The target was the terminase small subunit from an unclassified Mesorhizobium.

Target sequence: MALELTESKSAFAKRLNASKARISQLVKAGLPCTSQGQVRIDAALRWIRENVNASPGRPQGSANSDDGELLAARVRLVTLQADRAETELAVRRGELISKHAAAIGVRAMVRTLRDNILNIPSRYGAEIAAELDVDHPKLAAALEVLLRNALVEIAKRPRPSYFEAEALASQPAIWEKGGL

Starting binder: MSRLDKLIEAIEEFADSMVKLQRKIDNVIGKNKYISVDTYDKMINIFQSSIETFLDEIKKAIKSLA

Folding the sequences together gives this model.
């Protein structure tokens, strides 16, 4: 479980490039703090985003509106930086894997599967033909065509269907016969 | 049904199951810049288990031809 990060009002003011007086005003307005007066960093960043009137779509001509816009922009920047750091740490701890690395691993496994399947005629064709007393080259060619056609169907246009395969796992033949 | 017909049917069922599994994996990966290692490991284990089951069924079908 992640521990809640807290810091002094002074440190939080520095984090946002804001005055300590400004942070004290926010605390009076409800900025999340511990009973010991420490600012709960993540909750406070979220609180400011939700409660400080700094919407870019609300034009105001006073210095207070400019200060609010700078604070909101700083909060967004700090939040994004914290999210990036947390993600990078999770990757280093082995808790997350990037989309790119995952895609490489899946594609390598698919390639290994394809190669193993396409090797079946050369590895087993003579044995099968001898057991069945059939022409080995004809059997191997037929198996290769069958296996290549099956792999083409695997590579064919993806259907937009998530979770349906799990729901139909007990009856794959039924939904395969007429459903494209 | 002949033993050859059973082999053909098993290959066709495997191909369709792998298409659906690949689409599910691509959708999960495509939606996220990062995924949990636990989720990735589970998907890989399901894929490997499906491959091993299919190869075992092909080996059994080949042996039953003998």
């Amino acid at each position: 479980m992640a521990l809640e990060l807290t810091e002094s009002k002074s440190a939080f003011a520095k984090r946002l490039n804001a005055s300590k007086a400004r942070i004290s005003q926010l605390v009076k307005a409800g900025l999340p703090c511990t009973s010991q007066g420490q600012v709960r960093i993540d909750a406070a960043l979220r609180w400011i985003r939700e409660n400080v009137n700094a919407s870019p779509g609300r034009p105001q001509g006073s210095a207070n509106s400019d200060d609010g816009e700078l604070l909101a922009a700083r909060v967004r920047l700090v939040t994004l930086q914290a999210d990036r750091a947390e993600t990078e740490l999770a990757v280093r701890r082995g808790e997350l894997i990037s989309k790119h690395a995952a895609a490489i691993g899946v594609r390598a496994m698919v390639r290994t599967l394809r190669d193993n399947i396409l090797n079946i005629p050369s590895r087993y064709g003579a044995e099968i033909a001898a057991e069945l007393d059939v022409d080995h080259p004809k059997l191997a060619a037929a198996l290769e065509v069958l296996l290549r056609n099956a792999l083409v169907e695997i590579a064919k246009r993806p259907r937009p269907s998530y979770f349906e395969a799990e729901a139909l796992a007990s009856q794959p033949a039924i939904w395969e016969k007429g459903g494209l | 049904m002949s033993r050859l017909d059973k082999l053909i049917e098993a290959i066709e069922e495997f191909a369709d199951s792998m298409v659906k599994l690949q689409r599910k994996i691509d959708n999960v990966i495509g939606k996220n810049k990062y995924i949990s290692v636990d989720t990735y490991d589970k998907m890989i284990n399901i894929f490997q288990s499906s491959i091993e089951t299919f190869l075992d069924e092909i080996k059994k079908a080949i042996k039953s031809l003998a």

All structures and verdicts on binding here were computed predictions, not measurements.

## Variant 1: position 26

The first swap was D to L at position 26, where the binder's first helix made no lasting target contact. The modelled interaction got stronger, and this became the running best. In a shifted pose, L26 lay against target A103 and V106, a nonpolar patch that probably suited leucine better than a charged aspartate.

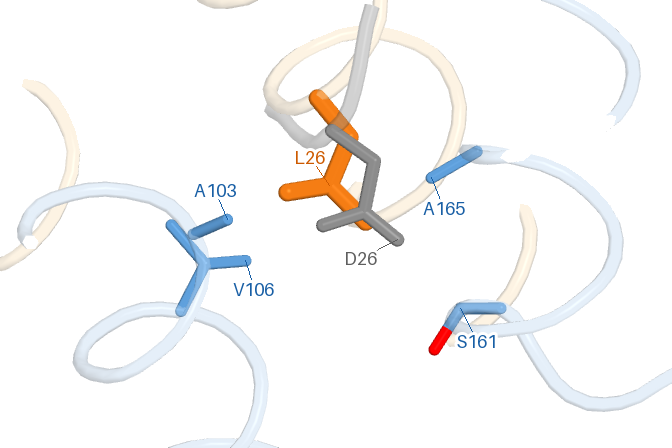
D to L at position 26, with the old binder overlaid on the new pose, the old side chain gray, the new one orange, and target A103, V106, S161 and A165 blue. Here and below, any dashes link polar atoms that lie close in one sampled model; a bond that most other predictions lack is treated as absent in the text.

## Variant 2: positions 8 and 65

I to V at position 8 came with L to Y at position 65; the old residues touched target L146 and I128, respectively. The pair was predicted to be neutral and was not kept. V8 only grazed target L143, while Y65 met target E131.

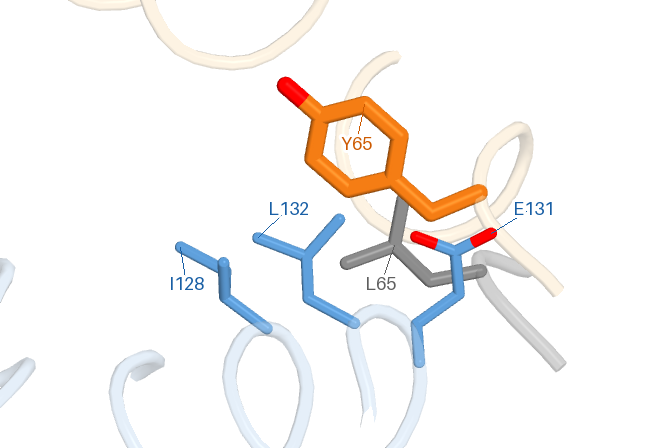
L to Y at position 65, with target I128, E131 and L132.

## Variant 3: position 55

In the binder's second helix, L to F at position 55 replaced a residue resting on target N116. Predicted binding hardly changed, so leucine stayed. The ring also reached target I117 and I120, but these extra contacts brought no evident gain.

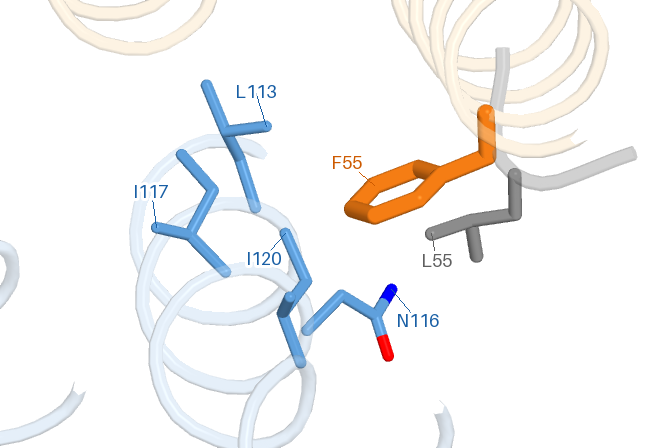
L to F at position 55, with target N116, I117 and I120.

## Variant 4: positions 34 and 37

This variant combined Y to D at position 34 with V to T at position 37. Y34 had touched target T87, V91, L96 and S98, while V37 lay along target G94 to I97, with a backbone hydrogen bond to E95.

The swaps were predicted to destabilize the complex greatly and were dropped. No reliable pose emerged. Greater polarity may have undermined packing around the target's strand, though neither swap was tested alone.

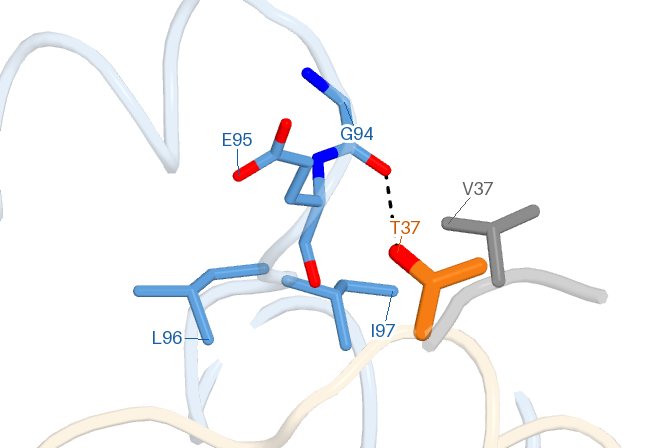
V to T at position 37, with target G94, E95, L96 and I97.

## Variant 5: positions 31 and 65

Next came K to Y at position 31 and L to H at position 65. K31 had no regular target partner, whereas L65 touched target I128. By the model, this variant was less likely to bind, and it was set aside. Its placement was too uncertain to explain why.

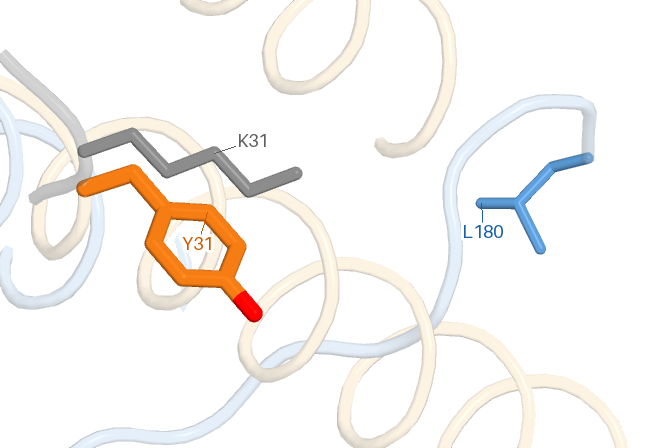
K to Y at position 31, with target L180.

## Variant 6: positions 59 and 65

K to M at position 59, which touched target Y124, accompanied L to Y at position 65, which touched target I128. The modelled interaction got weaker, and the running best stood.

M59 still met target Y124 and Y65 met target E131, but the pose moved and binder L55 left target N116. Since Y65 had appeared in a neutral pair, losing the lysine may have mattered, although that swap was never isolated.

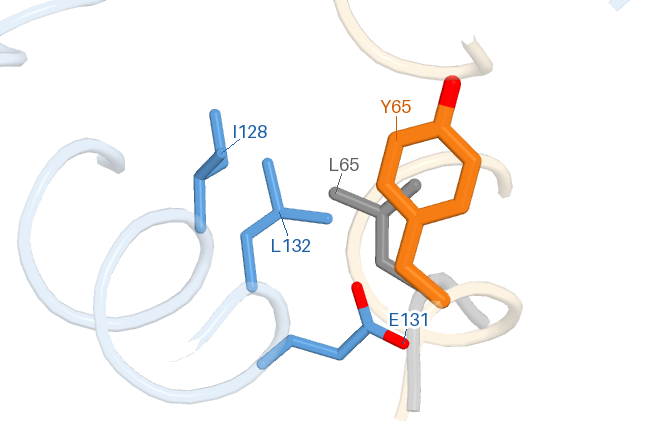
L to Y at position 65, with target I128, E131 and L132.

## Variant 7: positions 20 and 33

K to D at position 20 was paired with K to A at position 33. K20 lacked a persistent target contact, and K33 shared a backbone hydrogen bond with target K99. Together the swaps were predicted to strengthen binding, and both entered the running best.

D20 formed a salt bridge with target R159, as did binder D16, while A33 preserved the backbone bond. Reversing a positive charge near an arginine plausibly helped, but the credit belonged to the pair.

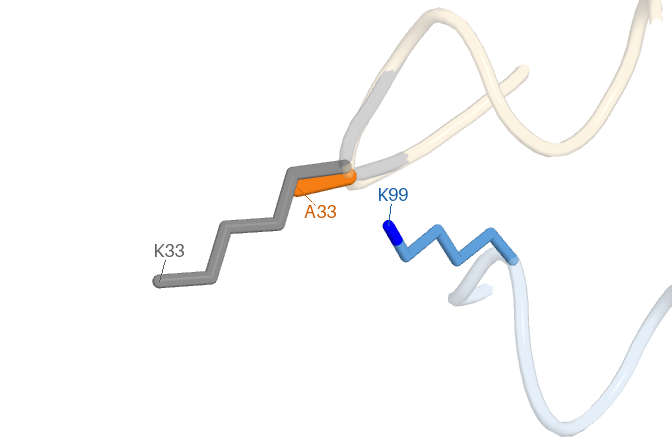
K to A at position 33, with target K99 and the old binder overlaid on the new pose.

## Variant 8: position 50

S to V at position 50 changed a second-helix residue with no consistent target contact. The swap was predicted to be deleterious and was discarded. Valine found no lasting partner either, so the contacts did not explain the loss.

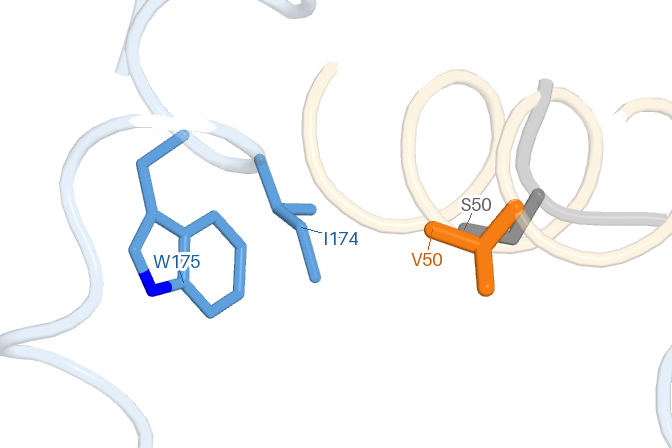
S to V at position 50, with target I174 and W175.

## Variant 9: positions 15 and 23

The swaps were A to G at position 15 and R to H at position 23. A15 had brushed target L113, I117, L151 and I154, and R23 had leaned on target R159. The modelled interaction got much weaker, so neither was retained.

G15 skimmed only target I154, and H23 met target R159, P160 and F163. The binder shifted, and its D16 lost the salt bridge to target R159. Glycine may have loosened the helix, though the histidine could also have contributed.

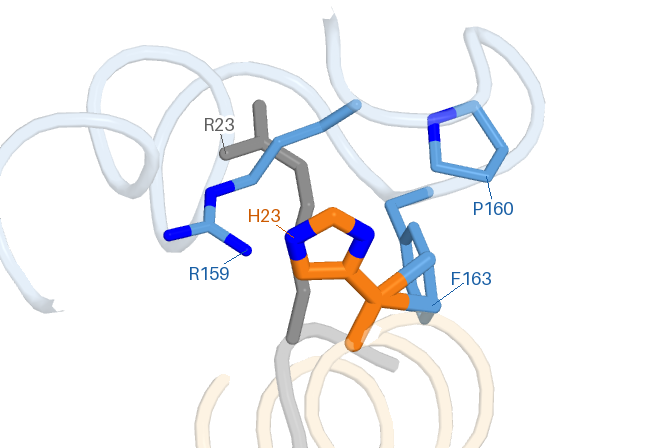
R to H at position 23, with target R159, P160 and F163.

## Variant 10: positions 8 and 18

I to V at position 8 returned alongside M to E at position 18. In the running best, I8 touched target L143 and M18 touched target L113. This combination was predicted to weaken binding sharply and was rejected.

V8 met target L146 and E18 remained against target L113, in an altered pose lacking the bridge from binder D16 to target R159. Pressing a charge against leucine seemed the likelier problem, since V8 had been tolerated in another pair, but it was not tested separately.

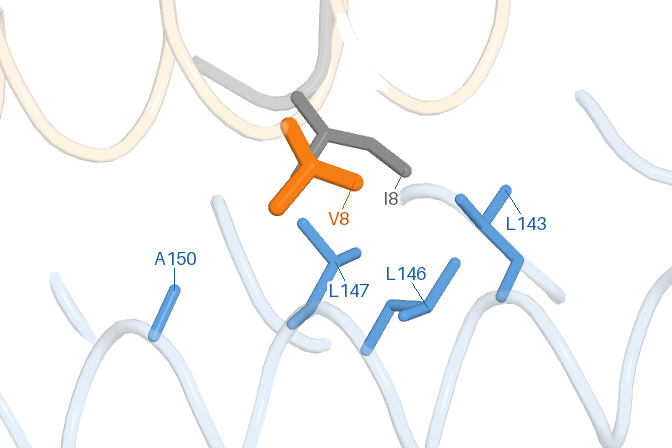
I to V at position 8, with target L143, L146, L147 and A150.

## Variant 11: position 40

Y to R at position 40 replaced a ring seated on target I97, A102 and G105. The variant was far less likely to bind, by the model, so tyrosine stayed.

Of those partners, R40 kept only I97. The pose changed, and binder I35 lost its packing against that same target residue. A flexible, charged side chain probably could not cover this nonpolar surface as the ring had.

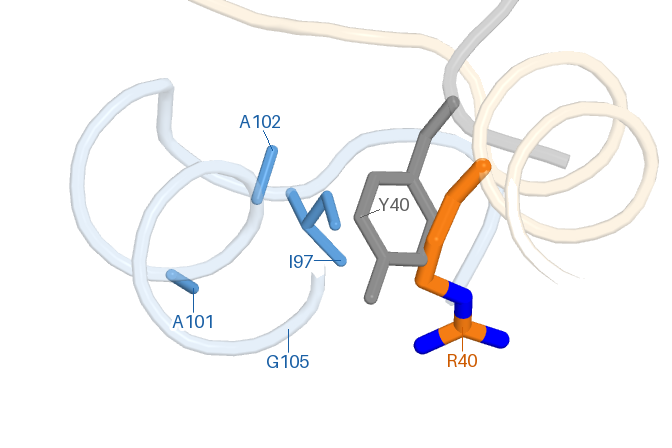
Y to R at position 40, with target I97, A102 and G105.

## Variant 12: position 12

E to L at position 12 altered a first-helix residue lying against target A150. It was predicted to stabilize the complex and joined the running best. L12 kept that contact and added target I154. As at position 26, leucine likely matched a hydrophobic surface better than an acid did.

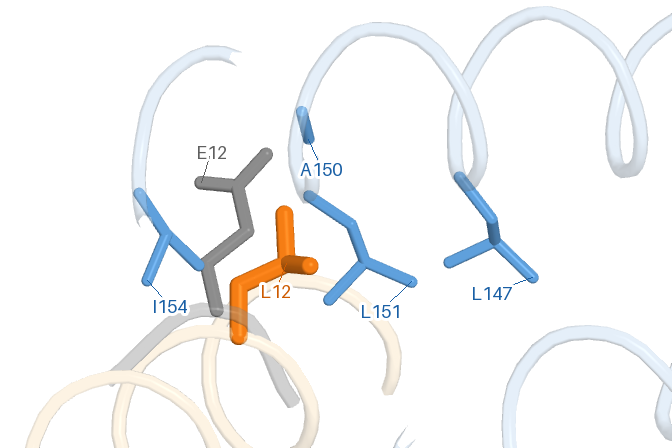
E to L at position 12, with target L147, A150, L151 and I154.

## Variant 13: position 22

Q to E at position 22 put a charge where glutamine had touched target V106, R107 and V110. The modelled interaction stayed about the same, and glutamine was retained. E22 touched only target V110, with no salt bridge to target R107: a nearby opposite charge did not guarantee pairing.

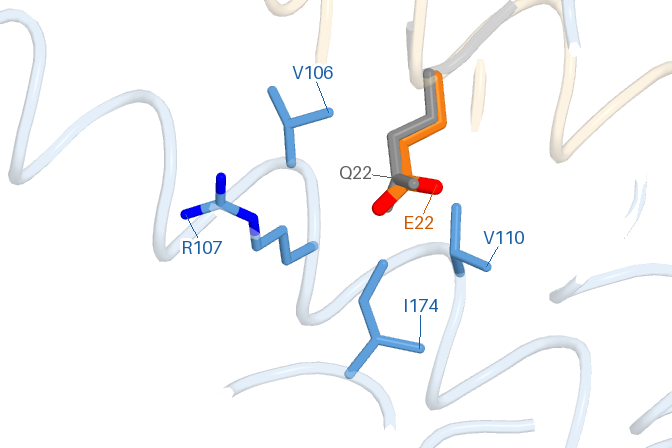
Q to E at position 22, with target V106, R107 and V110.

## Variant 14: positions 11 and 54

I to L at position 11 was combined with F to L at position 54. I11 had rested on target I117, while F54 lightly touched target L113. The pair was predicted to be strongly deleterious and was dropped.

L11 moved to target I120, and L54 took over the contact with target I117. Binder V19, Q22 and L65 each lost a contact. Both swaps preserved hydrophobicity, suggesting that shape mattered at one or both sites.

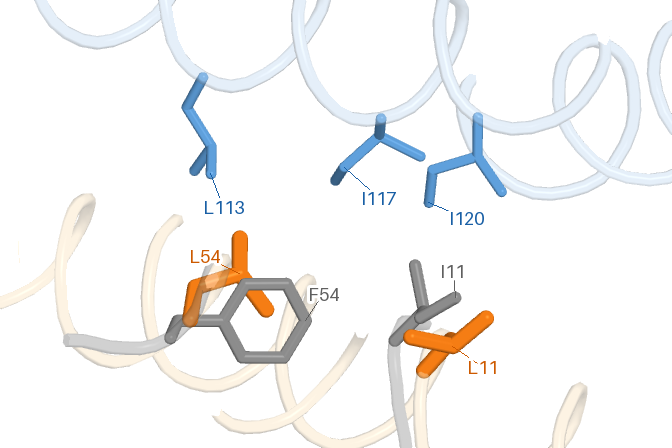
I to L at position 11 and F to L at position 54, with target L113, I117 and I120.

## Variant 15: position 30

G to D at position 30 added a side chain where glycine had just grazed target K99. The predicted effect was neutral, leaving the running best unchanged. D30 did form a salt bridge with target K99, but the cost of shedding water may have offset it.

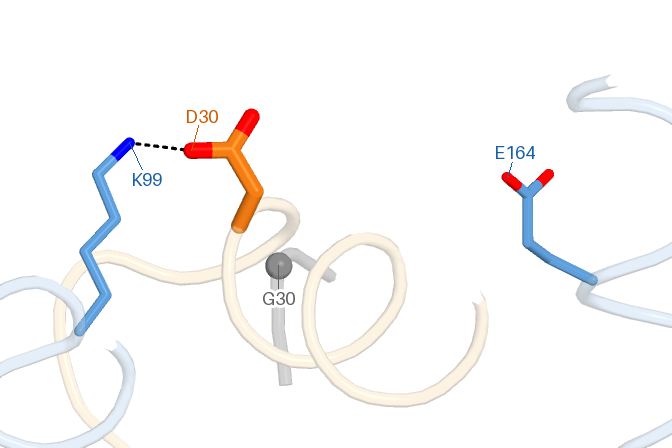
G to D at position 30, with target K99 and E164.

## The overall best

Variant 12 was the best design, carrying L12, D20, L26 and A33. Its modelled interaction was much stronger than the starting binder's, and its interface was predicted with confidence.

Final binder: MSRLDKLIEAILEFADSMVDLQRKILNVIGKNAYISVDTYDKMINIFQSSIETFLDEIKKAIKSLA

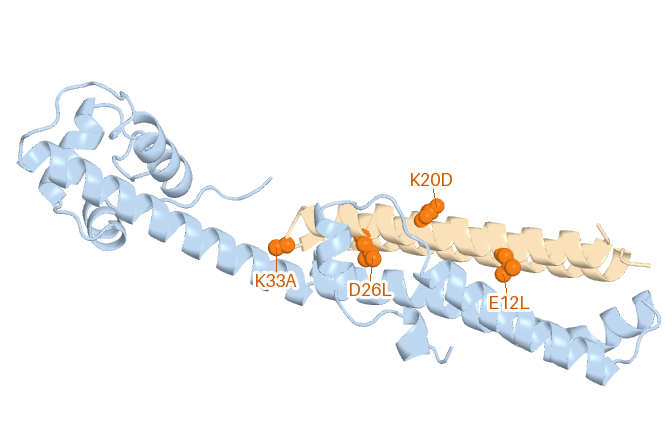
The final complex, with the target pale blue, the binder pale orange and the side chains changed from the start as orange spheres.

## What the predictions favored

Against the target's helices, the predictions favored a hydrophobic binder face, including I8, I11, F14, M18, I44, F47 and I51, extended by leucines in place of acids at positions 12 and 26. Along the target's strand, they favored aromatic residues at binder positions 34 and 40, with nonpolar I35 and V37 supplying backbone hydrogen bonds. Acids at binder positions 16 and 20 complemented target R159, while position 33 bonded through its backbone and accepted alanine.

The clearest swap to avoid was arginine at binder position 40, and valine at 50 carried a smaller predicted cost. Paired swaps also cautioned against polar replacements at 34 and 37, charge at 18, glycine at 15 and reshaping 11 and 54, without establishing individual blame. Extra contacts alone, as at 30 and 55, were not enough to strengthen predicted binding.